Replacing residues in a designed binder for a bacterial RNase P protein

The target is the ribonuclease P protein component from Cryptobacteroides, of which the chain shown may be one domain.

Target sequence: MDSRLSKTFTKRERLCGKGAISRLLSKGLSGYAGCIRFTCMPDNGDVCDRILVSVPKKLFRRAVKRNLLKRRIRESFRLQKHCLGDAACSDIMFVYNSKEVKSFNEVYQSIGKALETIRGAGRKSIPDRCSDNCPDAGGTSGDRESD

Starting binder sequence: SSFLIQFFERFFNILEKLVEQGQYEEARKAYENLKENEEDIEDSYFVKDEEDADLIDVMFDAFENYLEEALQ

This is the structural model for those sequences.
């Protein structure tokens, strides 16, 4: 899966189709990891994973905070999606699940745990590169909290 | 929660139809109207647990994401 190795986040990696979203919501497998709740539908039939990112308006009324958290989730996924290995591509929903604006490092760790769970549930076991020993900054541009 | 998913599909169909017909302002208005009535949706579907509450939040973010992509 070349998209998992690139550490980019492309338009194709956005989950936008009604049918795929409906299947994810009705049949997806859910879990919690730190400040993230996630739902996953494996084997999406595409050449890349596709993600839907949600930050509830009831938790954060200001769009600036919601957009900040969505960016942190997308960047965390972008940097760690390689941890899904060679499994079939998945549709994944990430929902922010905290009343606090968590730091990039906390979001990064939460996404890493979510990806470990998704990989473990669907495929062969590979040593986790997404655990607590992932570099918090690894050269990522996502540590900025400003727009 | 199956009733909320059926609602999601129906409303998504409305947005898709409006966008496909080039009625972008109408699609945005339909979404804004739905947002104004979010509490009515919660009441109508007897949202009683964390899964249903989360589902409504996800539905609105999915609609927003769809419109953002379609209306670029």

Every structure and every outcome described here was computed by a model, and none was measured in an experiment.

The first mutant carried two replacements, N13M and D54Q. In the parent sequence, here the starting binder, N13 on helix 1 hydrogen-bonded to the target's K18 and lay against it, while D54 on helix 3 formed a salt bridge with the target's R37. The predicted verdict on N13M with D54Q was unchanged binding, so neither was kept. M13 still covered K18, and Q54 held R37 by a hydrogen bond in place of the salt bridge. Partial substitutes of this kind may explain the flat result.

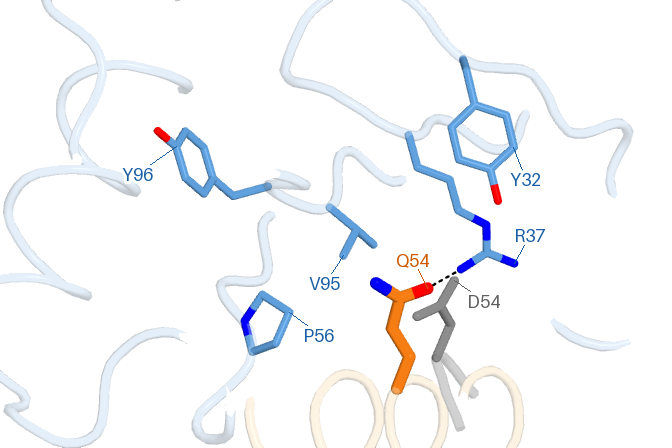
The D54Q replacement, with the old side chain in gray, the new one in orange and the target's residues, among them R37, P56 and V95, in blue. Here and below, any dashes link polar atoms that lie close in one sampled model; the discussion ignores those that don't recur across predictions.

The next mutant had one replacement, D57E. D57, on helix 3, made only slight contact with the target's S54, P56 and K58. As a result of D57E, predicted affinity toward the target was neither gained nor lost, and the parent sequence stood. E57 rested against P56. The charge was the same and only the length differed, which probably mattered little at so loose a contact.

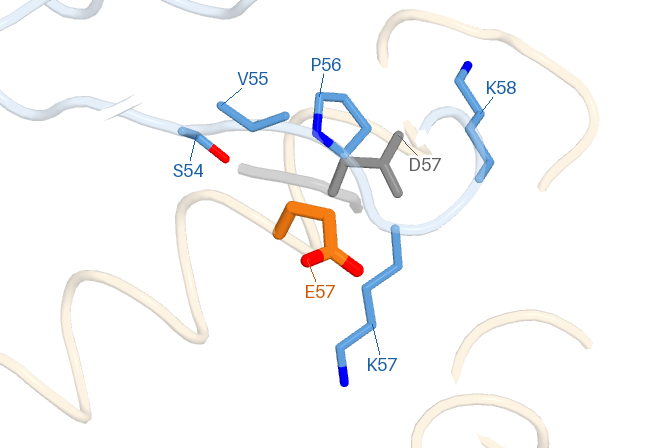
The D57E replacement beside the target's S54, P56, K57 and K58.

Two helix 1 residues changed together in the next mutant, F8Y and E16R. F8 sat against the target's I21, and E16 formed a salt bridge with the target's K18. With F8Y and E16R, the binder was predicted to rank far below the parent sequence, which was retained. The model could not place the mutant reliably, so there are no new contacts to read. R16 would bring positive charge towards a lysine, and Y8 would bring a polar group to a greasy contact; either could be to blame, and the pair cannot be separated.

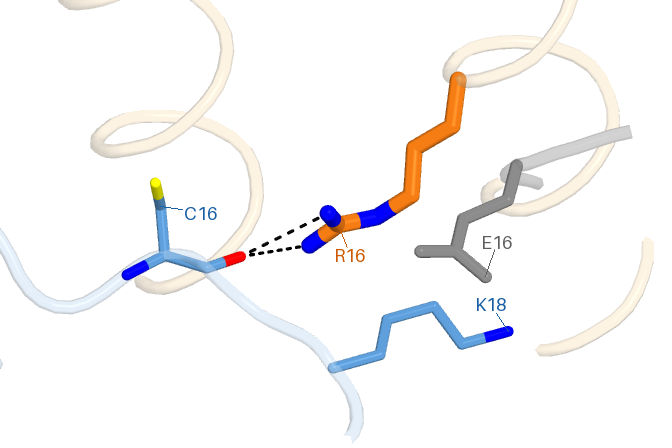
The E16R replacement near the target's C16 and K18.

F12Y came next, also on helix 1. F12 lay against the target's K18. Computed against the parent sequence, F12Y was positive for binding, and it was carried forward into a new parent sequence. The Y12 side chain hydrogen-bonded to the backbone of the target's G17 and touched both G17 and K18, although the salt bridge from E16 to K18 was no longer seen. Tyrosine keeps the aromatic ring and adds a hydroxyl, so the added hydrogen bond is the likely source of the gain.

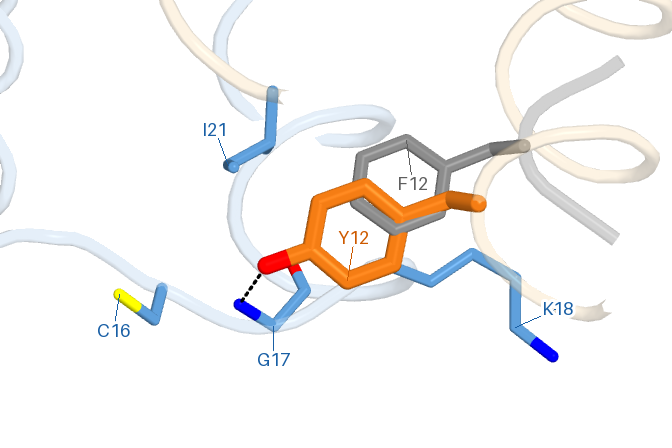
The F12Y replacement beside the target's C16, G17, K18 and I21.

The next mutant carried D61L. D61, on helix 3, hydrogen-bonded to the target's S54, touched it, and formed a salt bridge with the target's K70. For D61L, the predicted change in binding was a decrease, and the replacement was dropped. L61 moved its contact to the target's L52, while D57 and A62 each lost a contact nearby. Leucine has neither charge nor hydrogen-bonding groups in its side chain, so it probably could not repay what the aspartate had given.

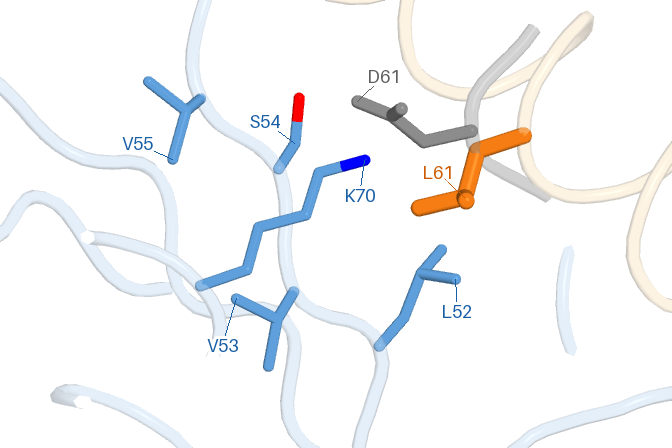
The D61L replacement among the target's L52, S54 and K70.

E9D shortened a side chain on helix 1. E9 hydrogen-bonded to the target's S22 and lay against S22 and K18. The predicted verdict on E9D was strongly reduced binding, and E9 was kept. The model gave no reliable placement for this mutant, so its contacts cannot be described. Since the charge was unchanged, the shorter reach of aspartate is the natural suspect.

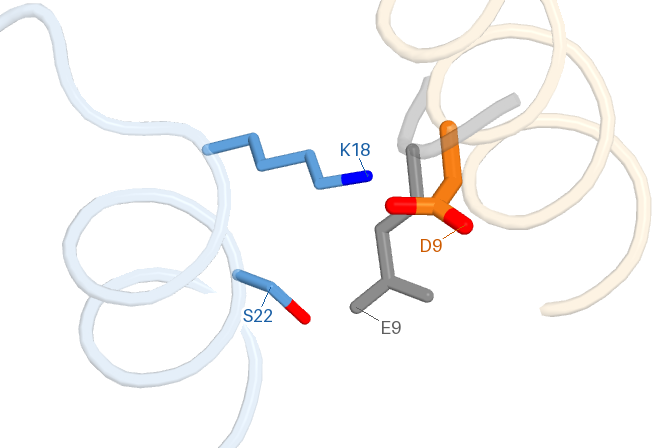
The E9D replacement near the target's K18 and S22.

The same kind of shortening was then tried on helix 3, as E50D. E50 formed a salt bridge with the target's K58. As a result of E50D, predicted affinity was neither gained nor lost, and the parent sequence was left alone. D50 formed the same salt bridge, which fits the flat outcome: here the shorter acid could evidently still reach its partner.

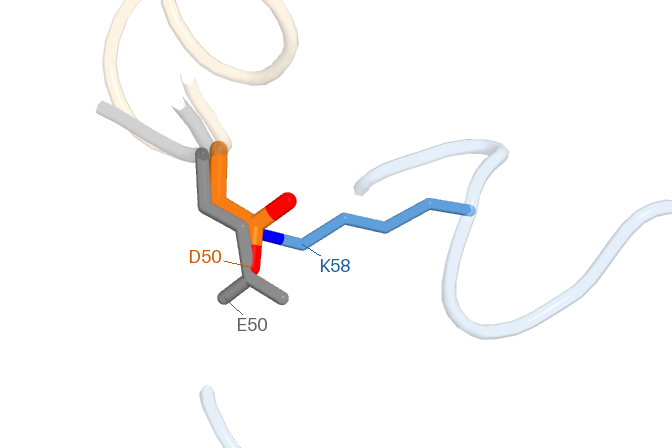
The E50D replacement and the target's K58.

The next mutant paired D54V with E69V, both on helix 3. D54 formed salt bridges with the target's R37 and K58, and E69 lay against the target's K11. With D54V and E69V, the binder was predicted to rank far above the parent sequence, and both were carried forward. V54 only grazed R37 and V95, but V69 touched K11, R14 and C16. Elsewhere, E51 took up a salt bridge with R37, and N65 gained a hydrogen bond to R14 and contact with L52. The broader nonpolar contact at 69 may have helped, but the two replacements were never separated.

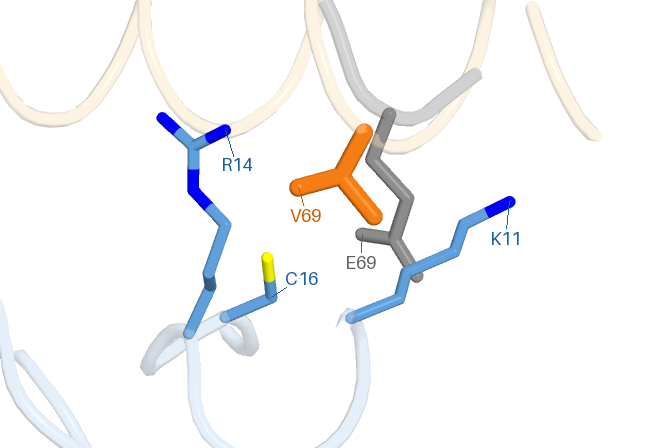
The E69V replacement beside the target's K11, R14 and C16.

N13S and V58I followed as a pair. In the new parent sequence N13 made only light contact with the target's K18, and V58, on helix 3, sat against the target's M93. Computed against the parent sequence, N13S with V58I was positive for binding, and both were kept. S13 hydrogen-bonded to K18, and I58 reached V95 as well as M93. Isoleucine is larger than valine and equally greasy, which suits those neighbours, but the gain belongs to the pair.

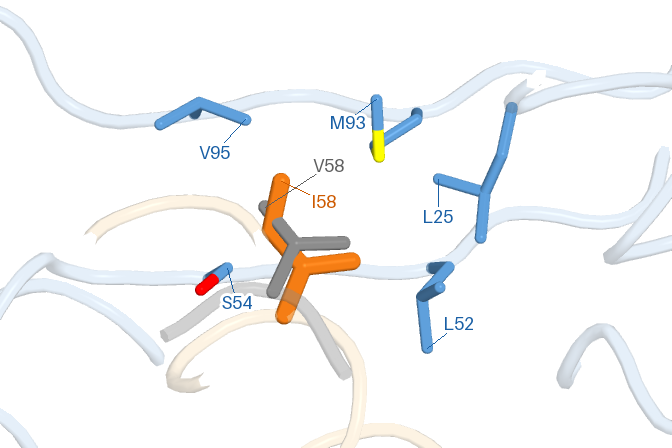
The V58I replacement among the target's L25, L52, M93 and V95.

The next mutant changed two neighbours on helix 3, A53E and V54I. A53 had no lasting contact with the target, while V54 lay against the target's P56 and K58. For A53E with V54I, the predicted change in binding was none, and neither was adopted. E53 came only lightly near K58, and I54 grazed R37 and V95 instead of resting on P56 and K58. Neither new side chain found a firm contact, which may be why nothing was gained.

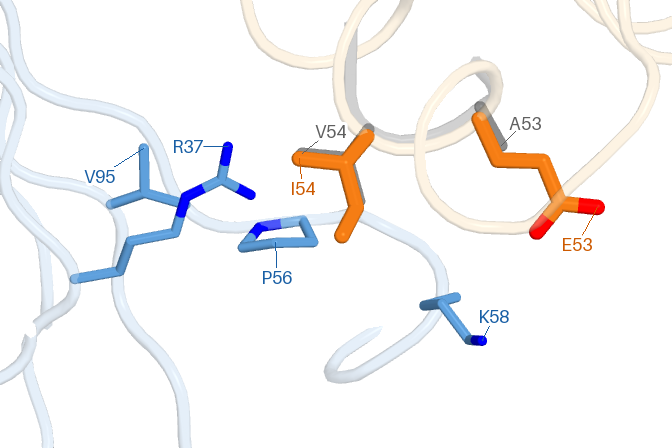
The V54I and A53E replacements near the target's R37, P56, K58 and V95.

Q72N altered the last residue of the binder, in a loop. Q72 lay against the target's K11. The predicted verdict on Q72N was unchanged binding, and Q72 remained. The backbone of N72 hydrogen-bonded to K11, while V69 lost its own backbone hydrogen bond to that lysine and E51 lost its salt bridge with R37. Both side chains are uncharged amides, so a small effect is unsurprising.

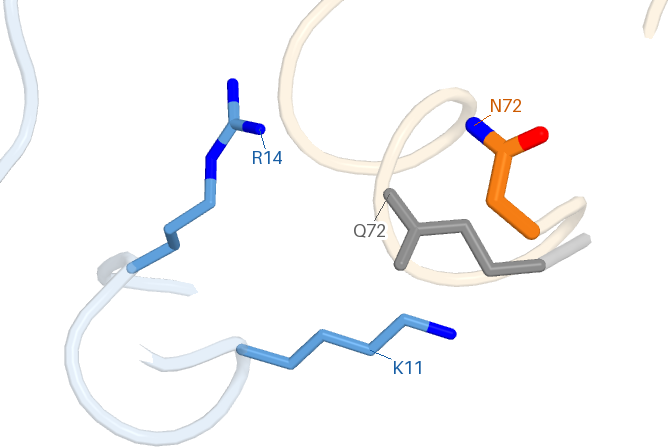
The Q72N replacement beside the target's K11 and R14.

Y12L and V54I were then made together. Y12 hydrogen-bonded to the backbone of the target's G17 and touched G17, K18 and I21; V54 rested on P56 and K58. As a result of Y12L and V54I, predicted affinity toward the target was lost, and the parent sequence stayed. L12 touched only K18, while I54 kept both of its contacts. Leucine has no ring and no hydroxyl, so the loss at position 12 is a plausible cause, though this mutant alone does not prove it.

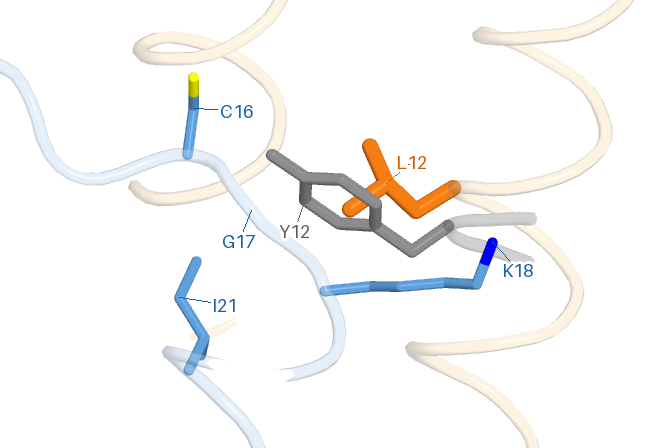
The Y12L replacement beside the target's C16, G17, K18 and I21.

The next mutant joined I5V on helix 1 to V69M on helix 3. I5 sat against the target's S26. V69 touched K11, R14 and C16, and its backbone hydrogen-bonded to K11. With I5V and V69M, the binder was predicted to rank far below the parent sequence, and both were discarded. V5 had no lasting contact, and M69 kept only C16. Valine is smaller than isoleucine and may have fallen short at position 5, but the damage cannot be divided between the two.

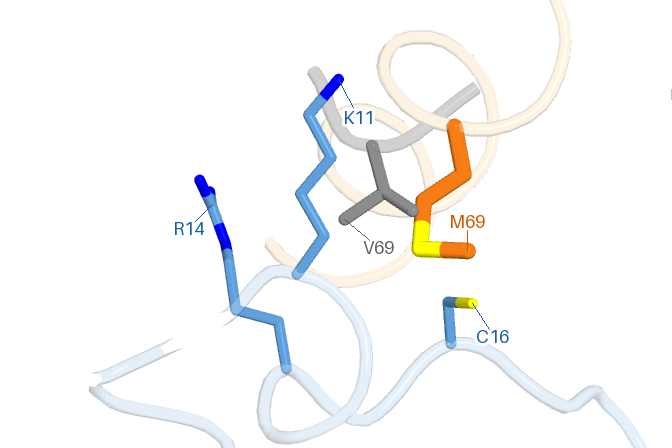
The V69M replacement among the target's K11, R14 and C16.

E68I removed a charge from helix 3, where E68 formed a salt bridge with the target's R14. Computed against the parent sequence, E68I was flat for binding, and it was not taken up. I68 made only faint contact with K11 and R14. The contacts alone would suggest a loss; perhaps this salt bridge contributed little.

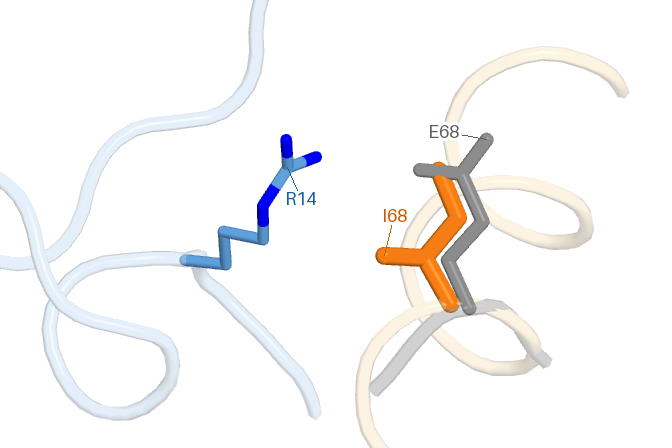
The E68I replacement and the target's R14.

Y12L returned, now with E39D on helix 2. Y12 made the contacts already described with G17, K18 and I21, and E39 had no lasting contact with the target. For Y12L with E39D, the predicted change in binding was a decrease, and the parent sequence held. L12 again kept only K18, while D39 formed a salt bridge with the target's K57. That new charge pair evidently did not make up for whatever was lost.

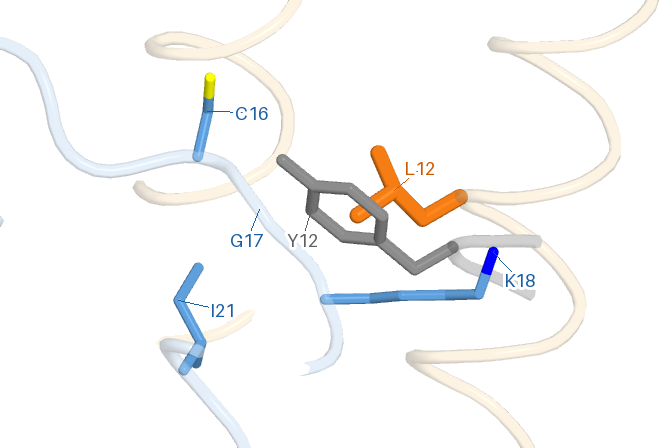
The Y12L replacement beside the target's C16, G17, K18 and I21.

E38R reversed a charge on helix 2. E38 lay against the target's K57 and formed a salt bridge with it. The predicted verdict on E38R was unchanged binding, and E38 was retained. R38 still lay against K57, now with two positive charges close together. A penalty might have been expected, and the contacts do not explain its absence.

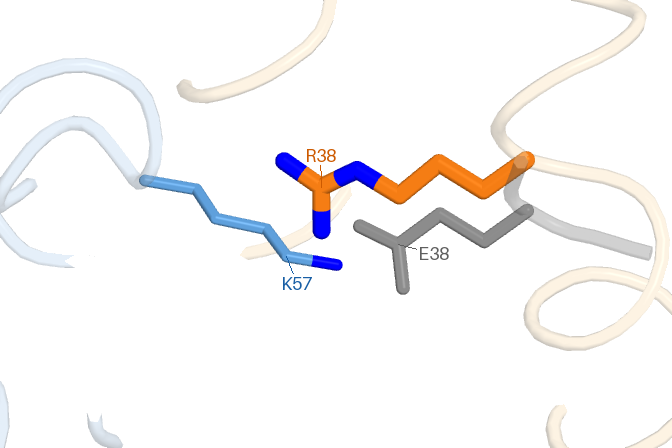
The E38R replacement and the target's K57.

E39D was next made alone, at the position where E39 had no lasting contact. As a result of E39D, predicted affinity was neither gained nor lost, and the parent sequence was unchanged. D39 again formed a salt bridge with K57, with no visible benefit. This also clarifies the earlier pair: since E39D was neutral by itself, the loss there most likely came from Y12L.

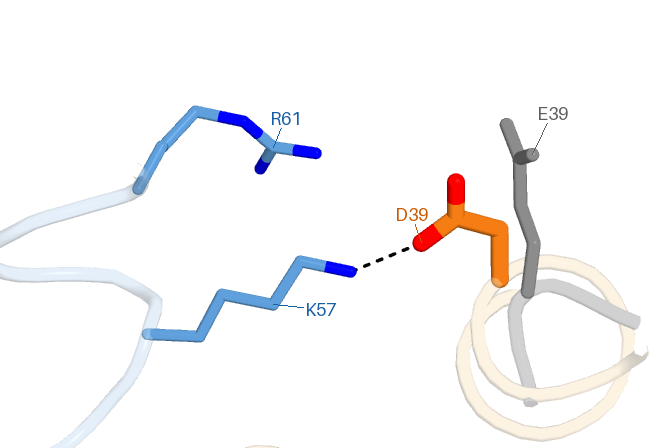
The E39D replacement near the target's K57 and R61.

The next mutant changed two adjacent residues on helix 1, Y12S and S13K. Y12 held G17, K18 and I21 as before, and S13 hydrogen-bonded to K18. With Y12S and S13K, the binder was predicted to rank far below the parent sequence, and neither was kept. S12 and K13 both touched only K18. Serine is far smaller than tyrosine and has no ring, and K13 set a positive charge beside another, so both may have contributed.

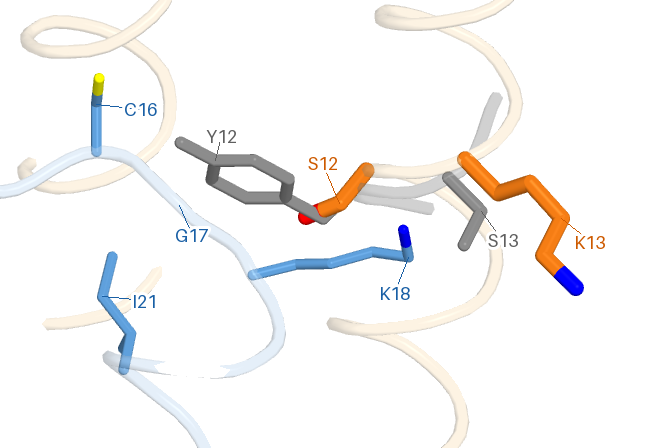
The Y12S and S13K replacements among the target's C16, G17, K18 and I21.

D61W and Q72D were made together. D61 held S54 and K70 as described earlier, and Q72 lay against K11. Computed against the parent sequence, D61W with Q72D was strongly negative for binding, and the parent sequence stood. W61 touched R14 and L52 and hydrogen-bonded to the backbone of L15, D72 only brushed K11, and the whole binder shifted on the target. A bulky ring in place of a small acid probably disturbed the fit, although Q72D was not tested separately.

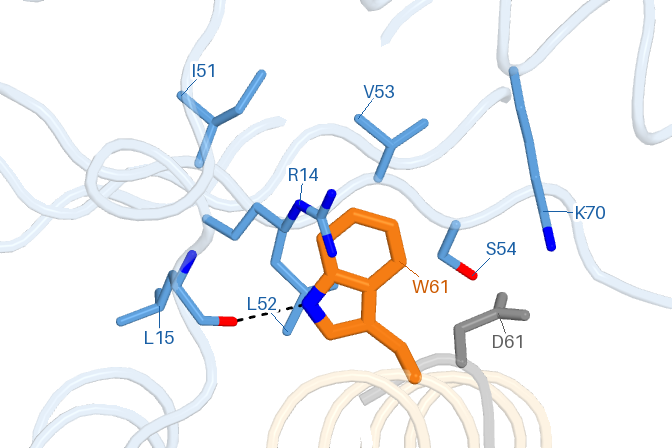
The D61W replacement among the target's R14, L15, L52, S54 and K70.

The best design overall was therefore the parent sequence that came out of the N13S and V58I mutant. It carries F12Y, N13S, D54V, V58I and E69V, and is predicted to bind far better than the starting binder.

Final binder sequence: SSFLIQFFERFYSILEKLVEQGQYEEARKAYENLKENEEDIEDSYFVKDEEDAVLIDIMFDAFENYLEVALQ

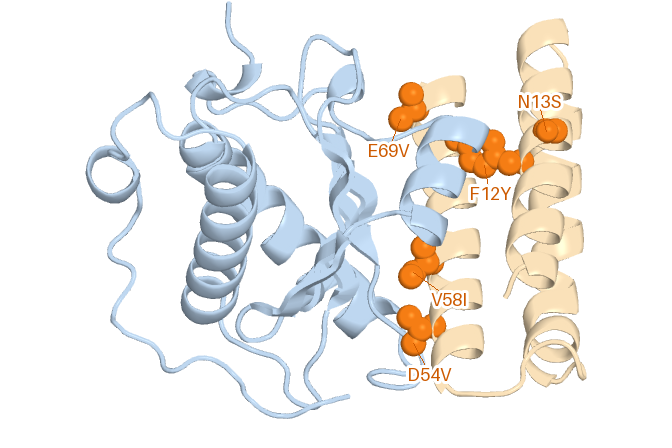
The whole final complex, with the target in pale blue, the binder in pale orange and the side chains that differ from the start as orange spheres.

Taken together, the predictions favor a binder that matches this target's mix of basic and greasy surface residue by residue. Position 12 carries much of the interface and wants tyrosine, a ring with a hydroxyl, beside G17, K18 and I21; phenylalanine was weaker and leucine weaker again than tyrosine. Position 9 wants glutamate, long enough for S22, and not aspartate. Position 61 wants a small acid facing S54 and K70: leucine cost affinity, and tryptophan did badly in a pair. Positions 54 and 69 favor valine over the original acids, and position 58 favors isoleucine against M93 and V95, though each of these gains came from a pair. Isoleucine at 5 and phenylalanine at 8 are best left alone, on similarly shared evidence.

Charge needs judgement. The target is rich in lysine and arginine, yet single changes to the acids at 38, 39, 50, 57 and 68 altered little, even where a salt bridge was made or lost. The predictions give no reason to expect much from adding another such bridge at the edge. They advise more caution about placing positive charge near K18, since E16R and S13K both appeared in mutants that fell far behind, each with a partner that may share the blame.